Substitutions in a minibinder against a dihydroxybiphenyl dioxygenase domain-containing protein

The surface covered by the binder centred on a strand of the target, a dihydroxybiphenyl dioxygenase domain-containing protein from the Microgenomates group. This strand offered aliphatic side chains and exposed backbone groups, flanked by a helix and loops rich in charged residues. The binder had 66 residues arranged in three helices. All structures and binding outcomes described here were computed predictions, and none was measured.

Target sequence: MKSDDYSSFLDSWFSNIEKSGIDISGFPLDHLGYSVGSSEEYEETKKEFFKKKDKLASEIIFSGRRVAVIQLLKPLEYRDYHISAIELLEPKKGEKTFTGFEHAEFIISEPFEDMVKKYPKLPWDTNNINKPDFPRLKLVFDNEMELKFRHTPILKS

Starting binder sequence: GFDELWNEESEEMTDEQLEAFEKIYNKANKDFEKFVKDFDEEAYYEAYDAWDEKIEEILKRFLASQ

In silico complex, binder last:
Amino acid sequence: MKSDDYSSFLDSWFSNIEKSGIDISGFPLDHLGYSVGSSEEYEETKKEFFKKKDKLASEIIFSGRRVAVIQLLKPLEYRDYHISAIELLEPKKGEKTFTGFEHAEFIISEPFEDMVKKYPKLPWDTNNINKPDFPRLKLVFDNEMELKFRHTPILKS
Amino acid sequence: GFDELWNEESEEMTDEQLEAFEKIYNKANKDFEKFVKDFDEEAYYEAYDAWDEKIEEILKRFLASQ
């Protein structure tokens, strides 16, 4: 896994947010999402985290593929953000994916609908705001990077 | 281990089989996560190695029942 690539990803990701005009002041950055191109690469990437003594906080099968939440021993540092988790995504059956960071997710306390009302011209994806298991609000940028919002941390204690 | 068997078999499983195994896997893994919650680093990795063998066996039994 190329964990040092996260700074380049976040440079581009935050540039998209700045252009959007969304005020992110005070929002914690909960985790980054990292996709891989095959089930074999998913396994190799997990082993690389274990060699660094990162902890597998959870692993589930979701929509026919594995999703792991990795709790980092050393949080990623970017500006004033401290990122303690990576979500590792196995590709879905028949899906072609690239290897790399694909999204980042903030925690917010306000209702998702209030975010949409504040920025009504943005192309929000609201399909999942009422999901019982993993409610989230999503914005997909032109370069296919994703900005997500959730109400609870991905790491459970 | 589990990863090799999963790589070989999951592409051949139907959506119904995948959904059924999801429930089995997620329950078993949730129990494992609870079991190791307070383990130190060394104990956790030893338990994880044993868990890998156990979850592989669970997948084998599931496949044999199909």
């Amino acid at each position: 896994m190329k964990s040092d690539d996260y700074s380049s990803f976040l440079d581009s990701w935050f540039s998209n947010i700045e252009k959007s005009g969304i005020d992110i002041s005070g929002f914690p950055l909960d985790h980054l999402g990292y996709s891989v191109g095959s089930s074999e690469e998913y396994e190799e990437t997990k082993k690389e985290f274990f060699k660094k003594k990162d902890k597998l906080a959870s692993e589930i099968i979701f929509s026919g593929r594995r999703v792991a939440v990795i709790q980092l021993l050393k949080p990623l540092e970017y500006r004033d953000y401290h990122i303690s988790a990576i979500e590792l995504l196995e590709p879905k059956k028949g899906e072609k994916t690239f290897t790399g960071f694909e999204h980042a997710e903030f925690i917010i306390s306000e209702p998702f609908e209030d975010m949409v009302k504040k920025y009504p011209k943005l192309p929000w994806d609201t399909n999942n705001i009422n999901k019982p298991d993993f409610p989230r609000l999503k914005l997909v940028f032109d370069n296919e990077m994703e900005l997500k919002f959730r109400h609870t941390p991905i790491l459970k204690s | 281990g589990f990863d090799e068997l999963w790589n070989e078999e999951s592409e051949e499983m139907t959506d119904e089989q995948l959904e059924a195994f999801e429930k089995i896997y997620n329950k078993a893994n949730k129990d494992f996560e609870k079991f190791v919650k307070d383990f130190d680093e060394e104990a956790y990795y030893e338990a994880y190695d044993a868990w890998d063998e156990k979850i592989e066996e669970i997948l084998k039994r599931f496949l044999a029942s199909q």

In the starting model, the binder's second helix lay along target residues Ser58 to Ile61. Its first helix faced Ser39, Glu43, Arg66 and Glu90, and its third faced Phe50 and the stretch from Lys53 to Leu56. Each mutant was built from, and compared with, the best design up to that point, termed the reference.

Y25V was predicted to weaken binding severely. Tyr25, in the binder's second helix, had hydrogen-bonded to target Glu59 while lying against Glu59, Ile60 and Ile61. With valine, the binder could not be placed reliably. Valine is hydrophobic but short and has no hydroxyl, so it presumably could neither span the strand nor supply the bond.

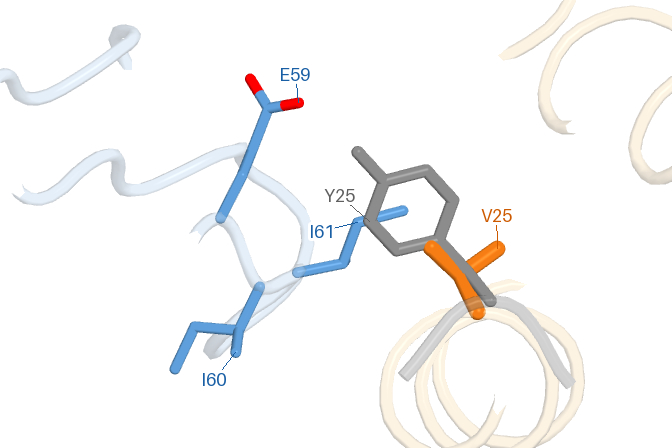
Y25V beside target Glu59, Ile60 and Ile61, with the old side chain gray, the new one orange and target residues blue. Throughout, dashed lines are the polar contacts of just the one model drawn; the discussion ignores those that don't recur across predictions.

E22R appeared in the model to impair binding. Binder Glu22, a turn earlier in the same helix, had rested against target Ile61, whereas the arginine mutant had no well-defined docking position. Glu22 had formed no salt bridge, so the added bulk may have mattered more than the reversed charge.

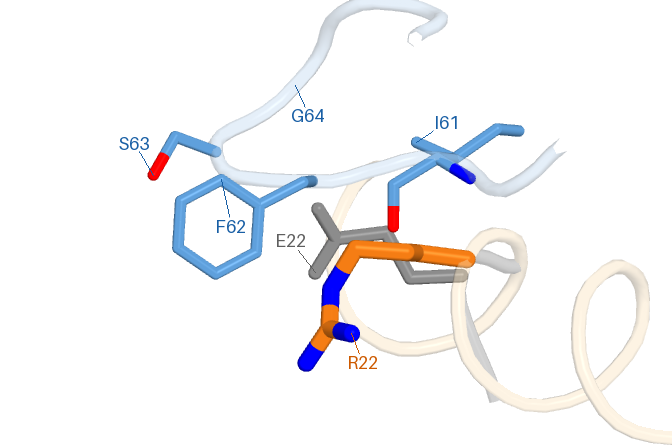
E22R, superimposed on the reference pose, with target Ile61, Phe62, Ser63 and Gly64.

The predicted effect of Y44L on binding was negative. From the binder's third helix, Tyr44 had made a hydrogen bond to the backbone of target Leu56. A leucine side chain cannot form that bond, which may explain why the mutant's placement became uncertain.

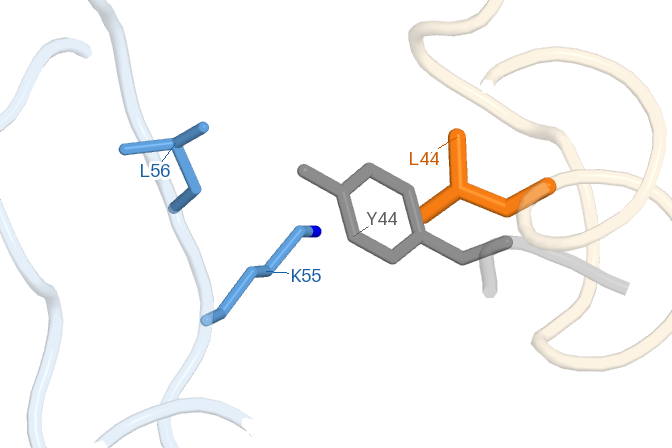
Y44L with target Lys55 and Leu56.

In the prediction, Y25A rendered the binder far less sticky toward the target. Alanine removed both the ring that had covered target Ile60 and Ile61 and the hydroxyl that had engaged Glu59, and no dependable complex emerged. Since alanine suits helices well, the loss probably arose from missing interactions rather than a disturbed helix.

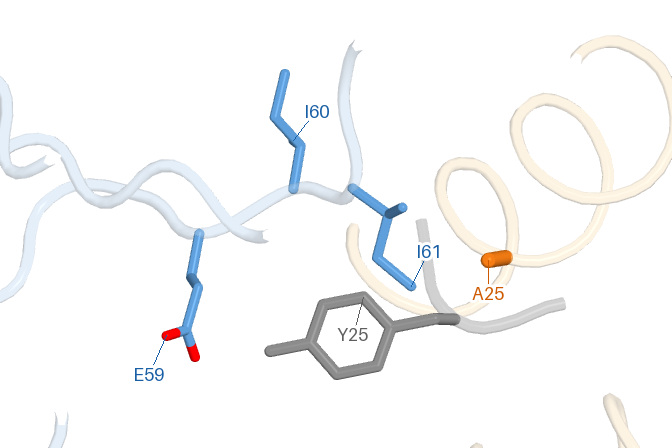
Y25A with target Glu59, Ile60 and Ile61.

Following E11K, the complex showed improved predicted binding, and this mutant became the reference. Glu11, in the binder's first helix, had only grazed target Lys93 and Gly94, and the lysine likewise just reached Lys93. These contacts did not explain the gain, particularly as the substitution brought like charges near each other.

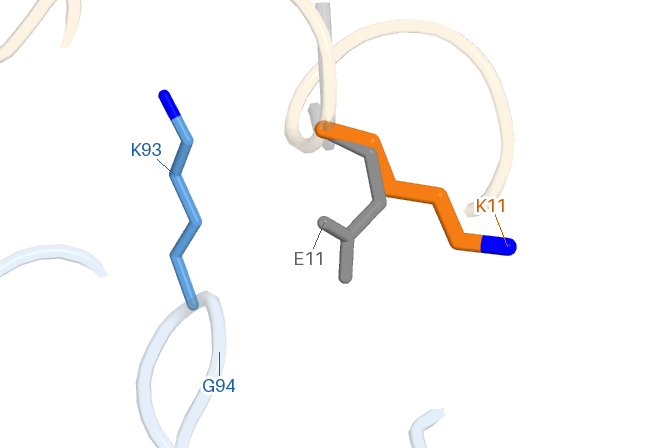
E11K with target Lys93 and Gly94.

Per the model, Y25G together with Y48R probably impaired recognition of the target to a large degree. Binder Tyr25 had bonded to Glu59 and covered Ile60 and Ile61, while Tyr48, in the third helix, had leaned on target Phe50. The mutant found no convincing position without these rings. Because smaller residues at position 25 had already been costly alone, the contribution of Y48R could not be judged.

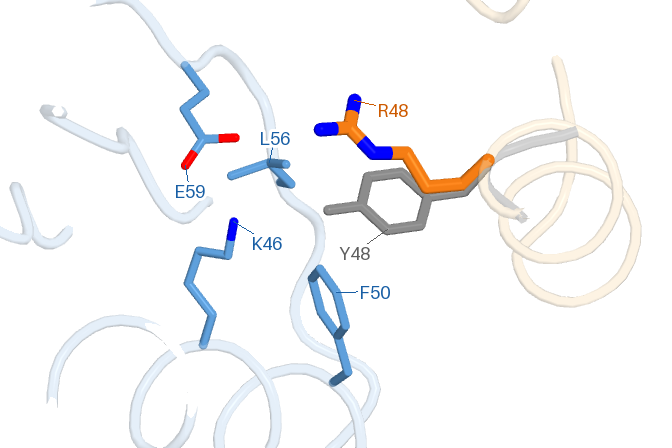
Y48R, superimposed on the reference pose, with target Lys46, Phe50, Leu56 and Glu59.

S10V combined with E22A improved predicted binding, and both were carried into the new reference. Ser10, in the binder's first helix, had brushed target Lys93, and valine extended this marginal contact to Ser39 and Gly64. Ala22 still met Ile61, and binder Tyr45 regained a hydrogen bond to the backbone of target Asp54. A methyl group may have suited the nonpolar Ile61 better than a charged side chain did, although neither substitution was tested alone.

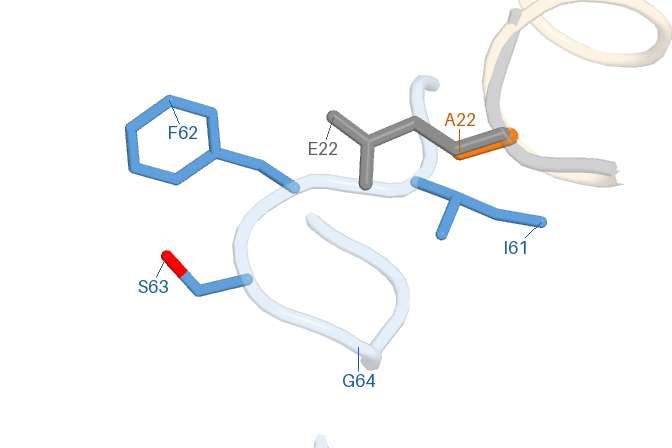
E22A with target Ile61, Phe62, Ser63 and Gly64.

N29M appeared to impair binding in the computed complex. Asn29, in the binder's second helix, had hydrogen-bonded to the backbone of target Glu59, whereas methionine merely lay against that residue. Binder Trp6 gained some packing with target Glu90, but this did not compensate. The exposed backbone seemed to favor a polar partner.

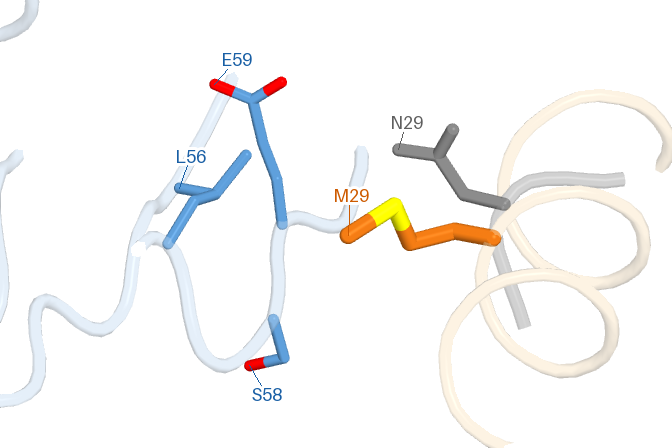
N29M with target Leu56, Ser58 and Glu59.

The modelled effect of E41Q on binding was essentially neutral, and the reference was retained. Glu41, in the binder's third helix, had lain against target Lys53 and formed a salt bridge with it. Glutamine instead hydrogen-bonded to the backbone of the same lysine, suggesting that one polar interaction could replace another at this edge of the site.

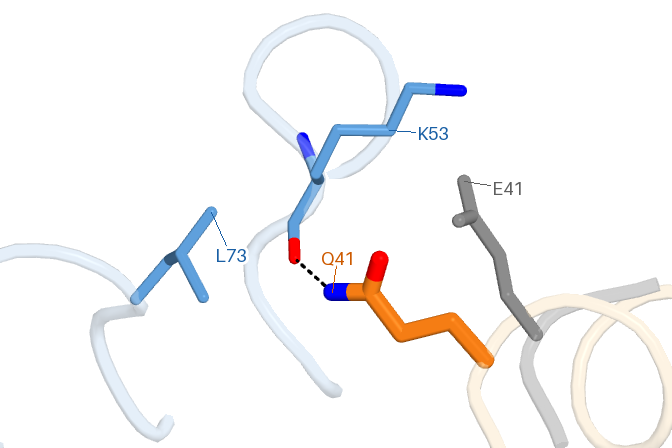
E41Q with target Lys53 and Leu73.

D3H left the binder, as modelled, about as sticky toward the target as before, and it was not adopted. Asp3, early in the binder's first helix, had formed a salt bridge with target Arg66 but also sat against the like-charged Glu43. Histidine kept the contact with Glu43 while giving up both the attraction and the repulsion, which may have roughly cancelled.

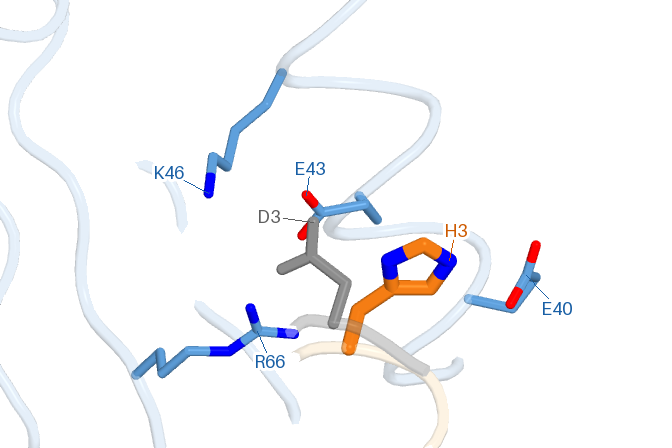
D3H with target Glu40, Glu43, Lys46 and Arg66.

Following A22V, the complex showed greatly impaired predicted binding. Valine touched target Ile61 just as alanine had. Elsewhere, binder Asn7 gained a hydrogen bond to target Ser39, while the backbone bond between binder Met13 and target Lys93 disappeared. These changes did not fully account for so large an effect. Valine branches close to the backbone and may have crowded the site or strained the helix in a way that the longer, more flexible glutamate had not.

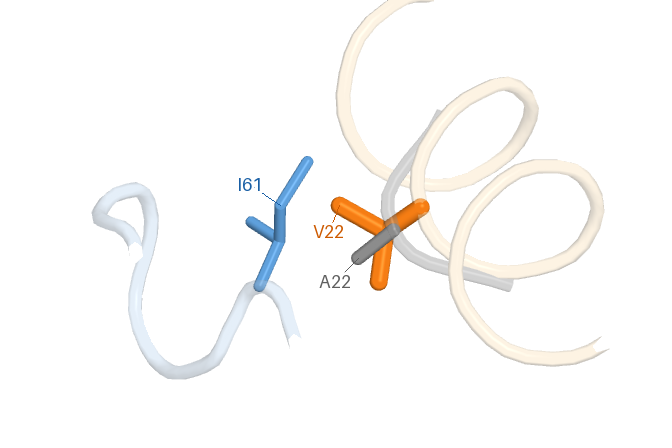
A22V with target Ile61.

According to the model, L18Q with A22L probably caused a severe loss of target recognition. In the binder's second helix, Leu18 had made only glancing contact with target Gly64, and Ala22 had sat against Ile61. The mutant could not be docked with any certainty. The result was consistent with limited room at position 22, but the polar glutamine could also have been responsible.

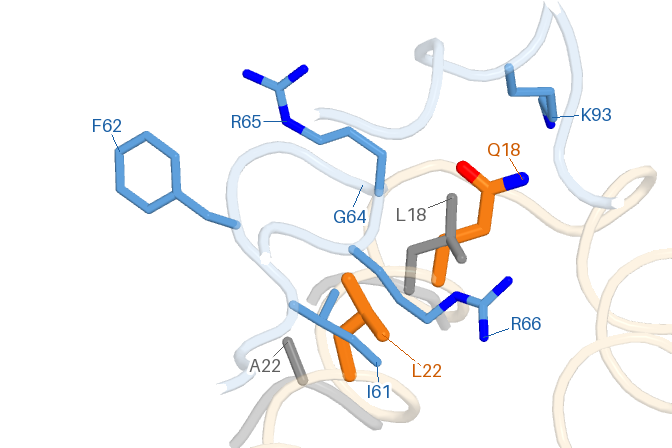
L18Q and A22L, superimposed on the reference pose, with target residues including Ile61, Gly64, Arg66 and Lys93.

W6K weakened predicted binding. The indole of binder Trp6 had lain against target Ile61 and Arg66 and hydrogen-bonded to Glu90. Lysine might in principle have paired with that glutamate, but it held no lasting contact with the target, and a new backbone bond between binder Lys11 and target Lys93 did not make up the loss. The site apparently called for a broad ring as well as a hydrogen-bond donor.

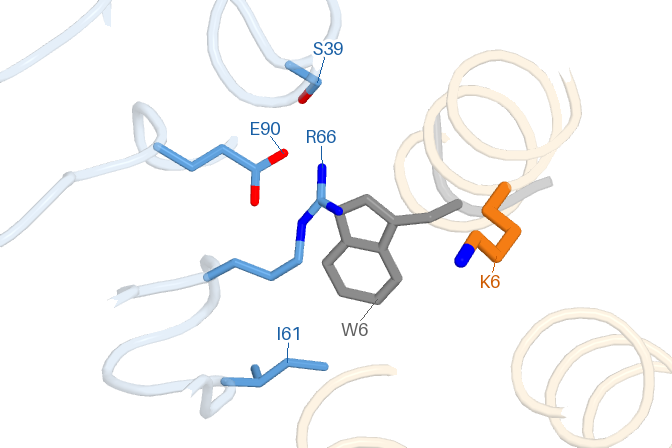
W6K with target Ser39, Ile61, Arg66 and Glu90.

I55V appeared to improve binding in the model, and the mutant became the reference. Neither isoleucine nor valine at this position in the binder's third helix made persistent contact with the target, so the interface offered no explanation. Removing a methyl group may have adjusted the packing among the binder's own helices.

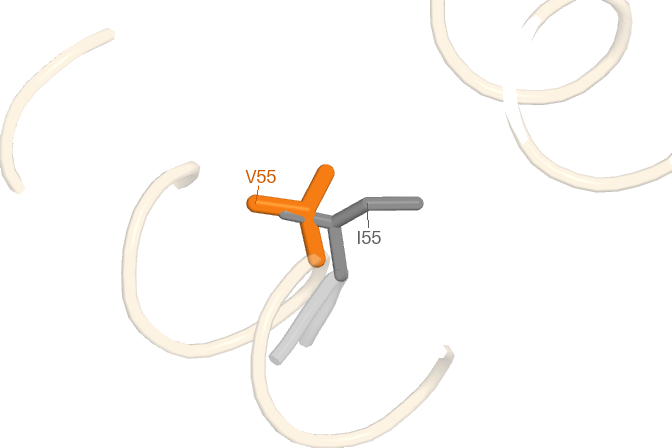
I55V, with no target residue close enough to be drawn.

The predicted effect of W6Q with N29T was strongly negative. Binder Thr29 preserved the hydrogen bond that asparagine had made to the backbone of target Glu59. Gln6, however, abandoned the tryptophan's partners, Ile61 and Glu90, to touch Ser39 and bond to its backbone. The binder also lost the salt bridge from Asp3 to Arg66, the contact of Asn7 with Ser39, and the bond from Tyr45 to the Lys53 backbone. Removal of the indole seemed the likelier cause, given W6K, but a cost from threonine could not be excluded.

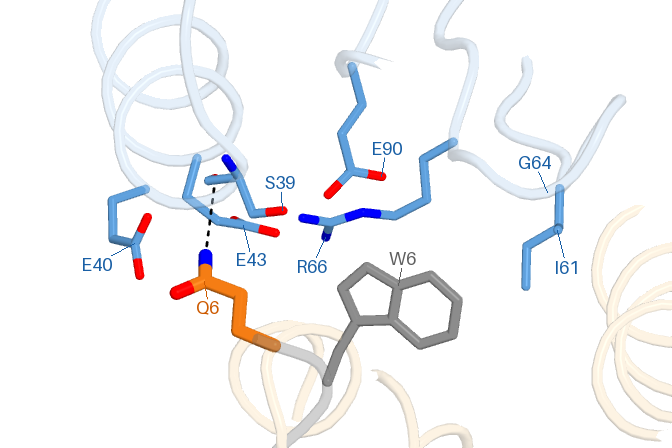
W6Q with target residues including Ser39, Ile61, Arg66 and Glu90.

K11R paired with A22R rendered the modelled binder much less sticky toward the target. Binder Lys11 had only skimmed target Lys93, while Ala22 had been seated against Ile61, and the double mutant had no trustworthy placement. K11R conserved the charge at a peripheral position, and arginine at position 22 had already been unfavorable alone, so A22R was the more plausible source of the loss.

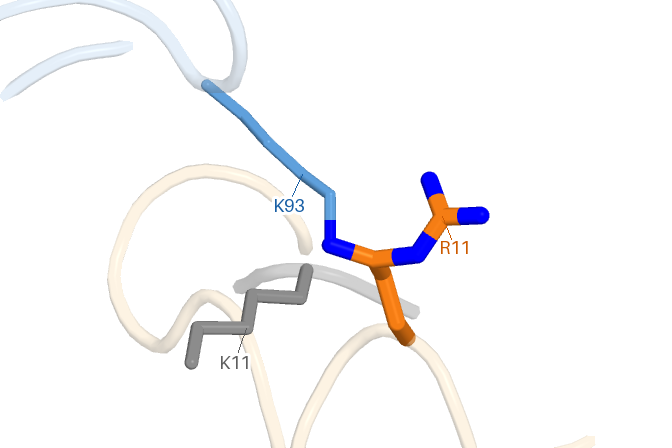
K11R with target Lys93.

Following Y25R and Y48R, the complex showed sharply impaired predicted binding. Binder Tyr25 had bonded to target Glu59 and lain across Glu59 to Ile61, and Tyr48 had covered Phe50 and Leu56. With arginine at both positions, the binder's location was unresolved. Any attraction to Glu59 was apparently insufficient to offset the loss of aromatic cover, although the two substitutions could not be separated.

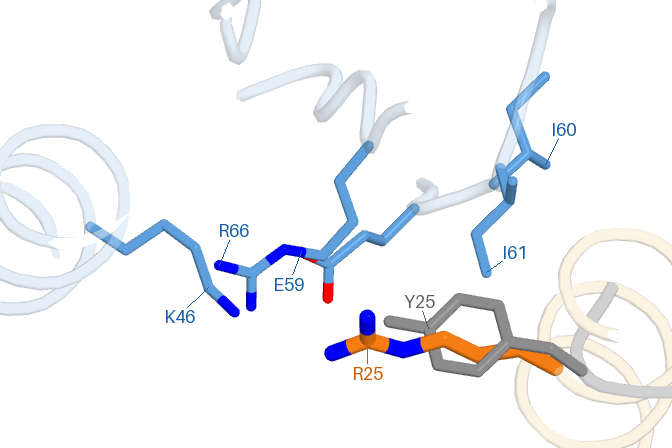
Y25R, superimposed on the reference pose, with target Lys46, Glu59, Ile60, Ile61 and Arg66.

The best design overall carried S10V, E11K, E22A and I55V. It had a confidently modelled interface and was predicted to bind far better than the starting design.

Final binder sequence: GFDELWNEEVKEMTDEQLEAFAKIYNKANKDFEKFVKDFDEEAYYEAYDAWDEKVEEILKRFLASQ

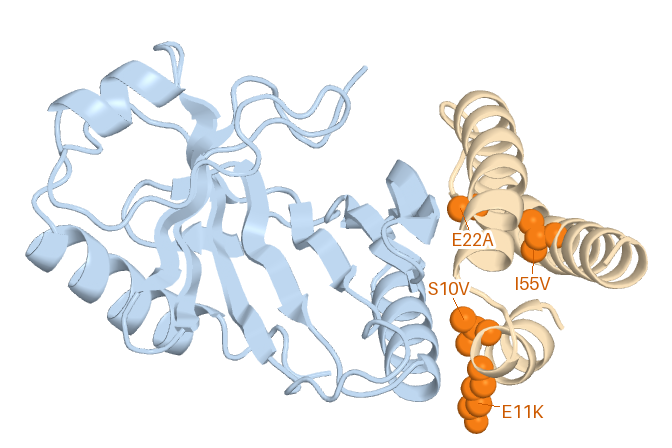
The final complex, with the target pale blue, the binder pale orange and side chains differing from the start shown as orange spheres.

Taken together, the predictions favored aromatic side chains that both covered the target strand and formed hydrogen bonds. Binder Tyr25 lay over target Ile60 and Ile61 and bonded to Glu59, Trp6 linked Ile61 with Glu90, and Tyr44 reached the backbone of Leu56. A polar residue was preferred at position 29, facing the Glu59 backbone. Tyr48 covered Phe50 and Leu56, though it was never substituted alone. Binder positions 3 and 41 tolerated the exchange of a salt bridge for other contacts, and the gains at Lys11 and Val55 had no evident basis in the interface.

The models therefore favored keeping the rings at positions 6, 25 and 44, a hydrogen-bonding side chain at 29, and a small one at 22, where alanine was adopted together with Val10. They argued against trading those rings for aliphatic or charged residues, setting a nonpolar group against the exposed backbone of Glu59, or placing valine or arginine at position 22 beside the target's Ile61.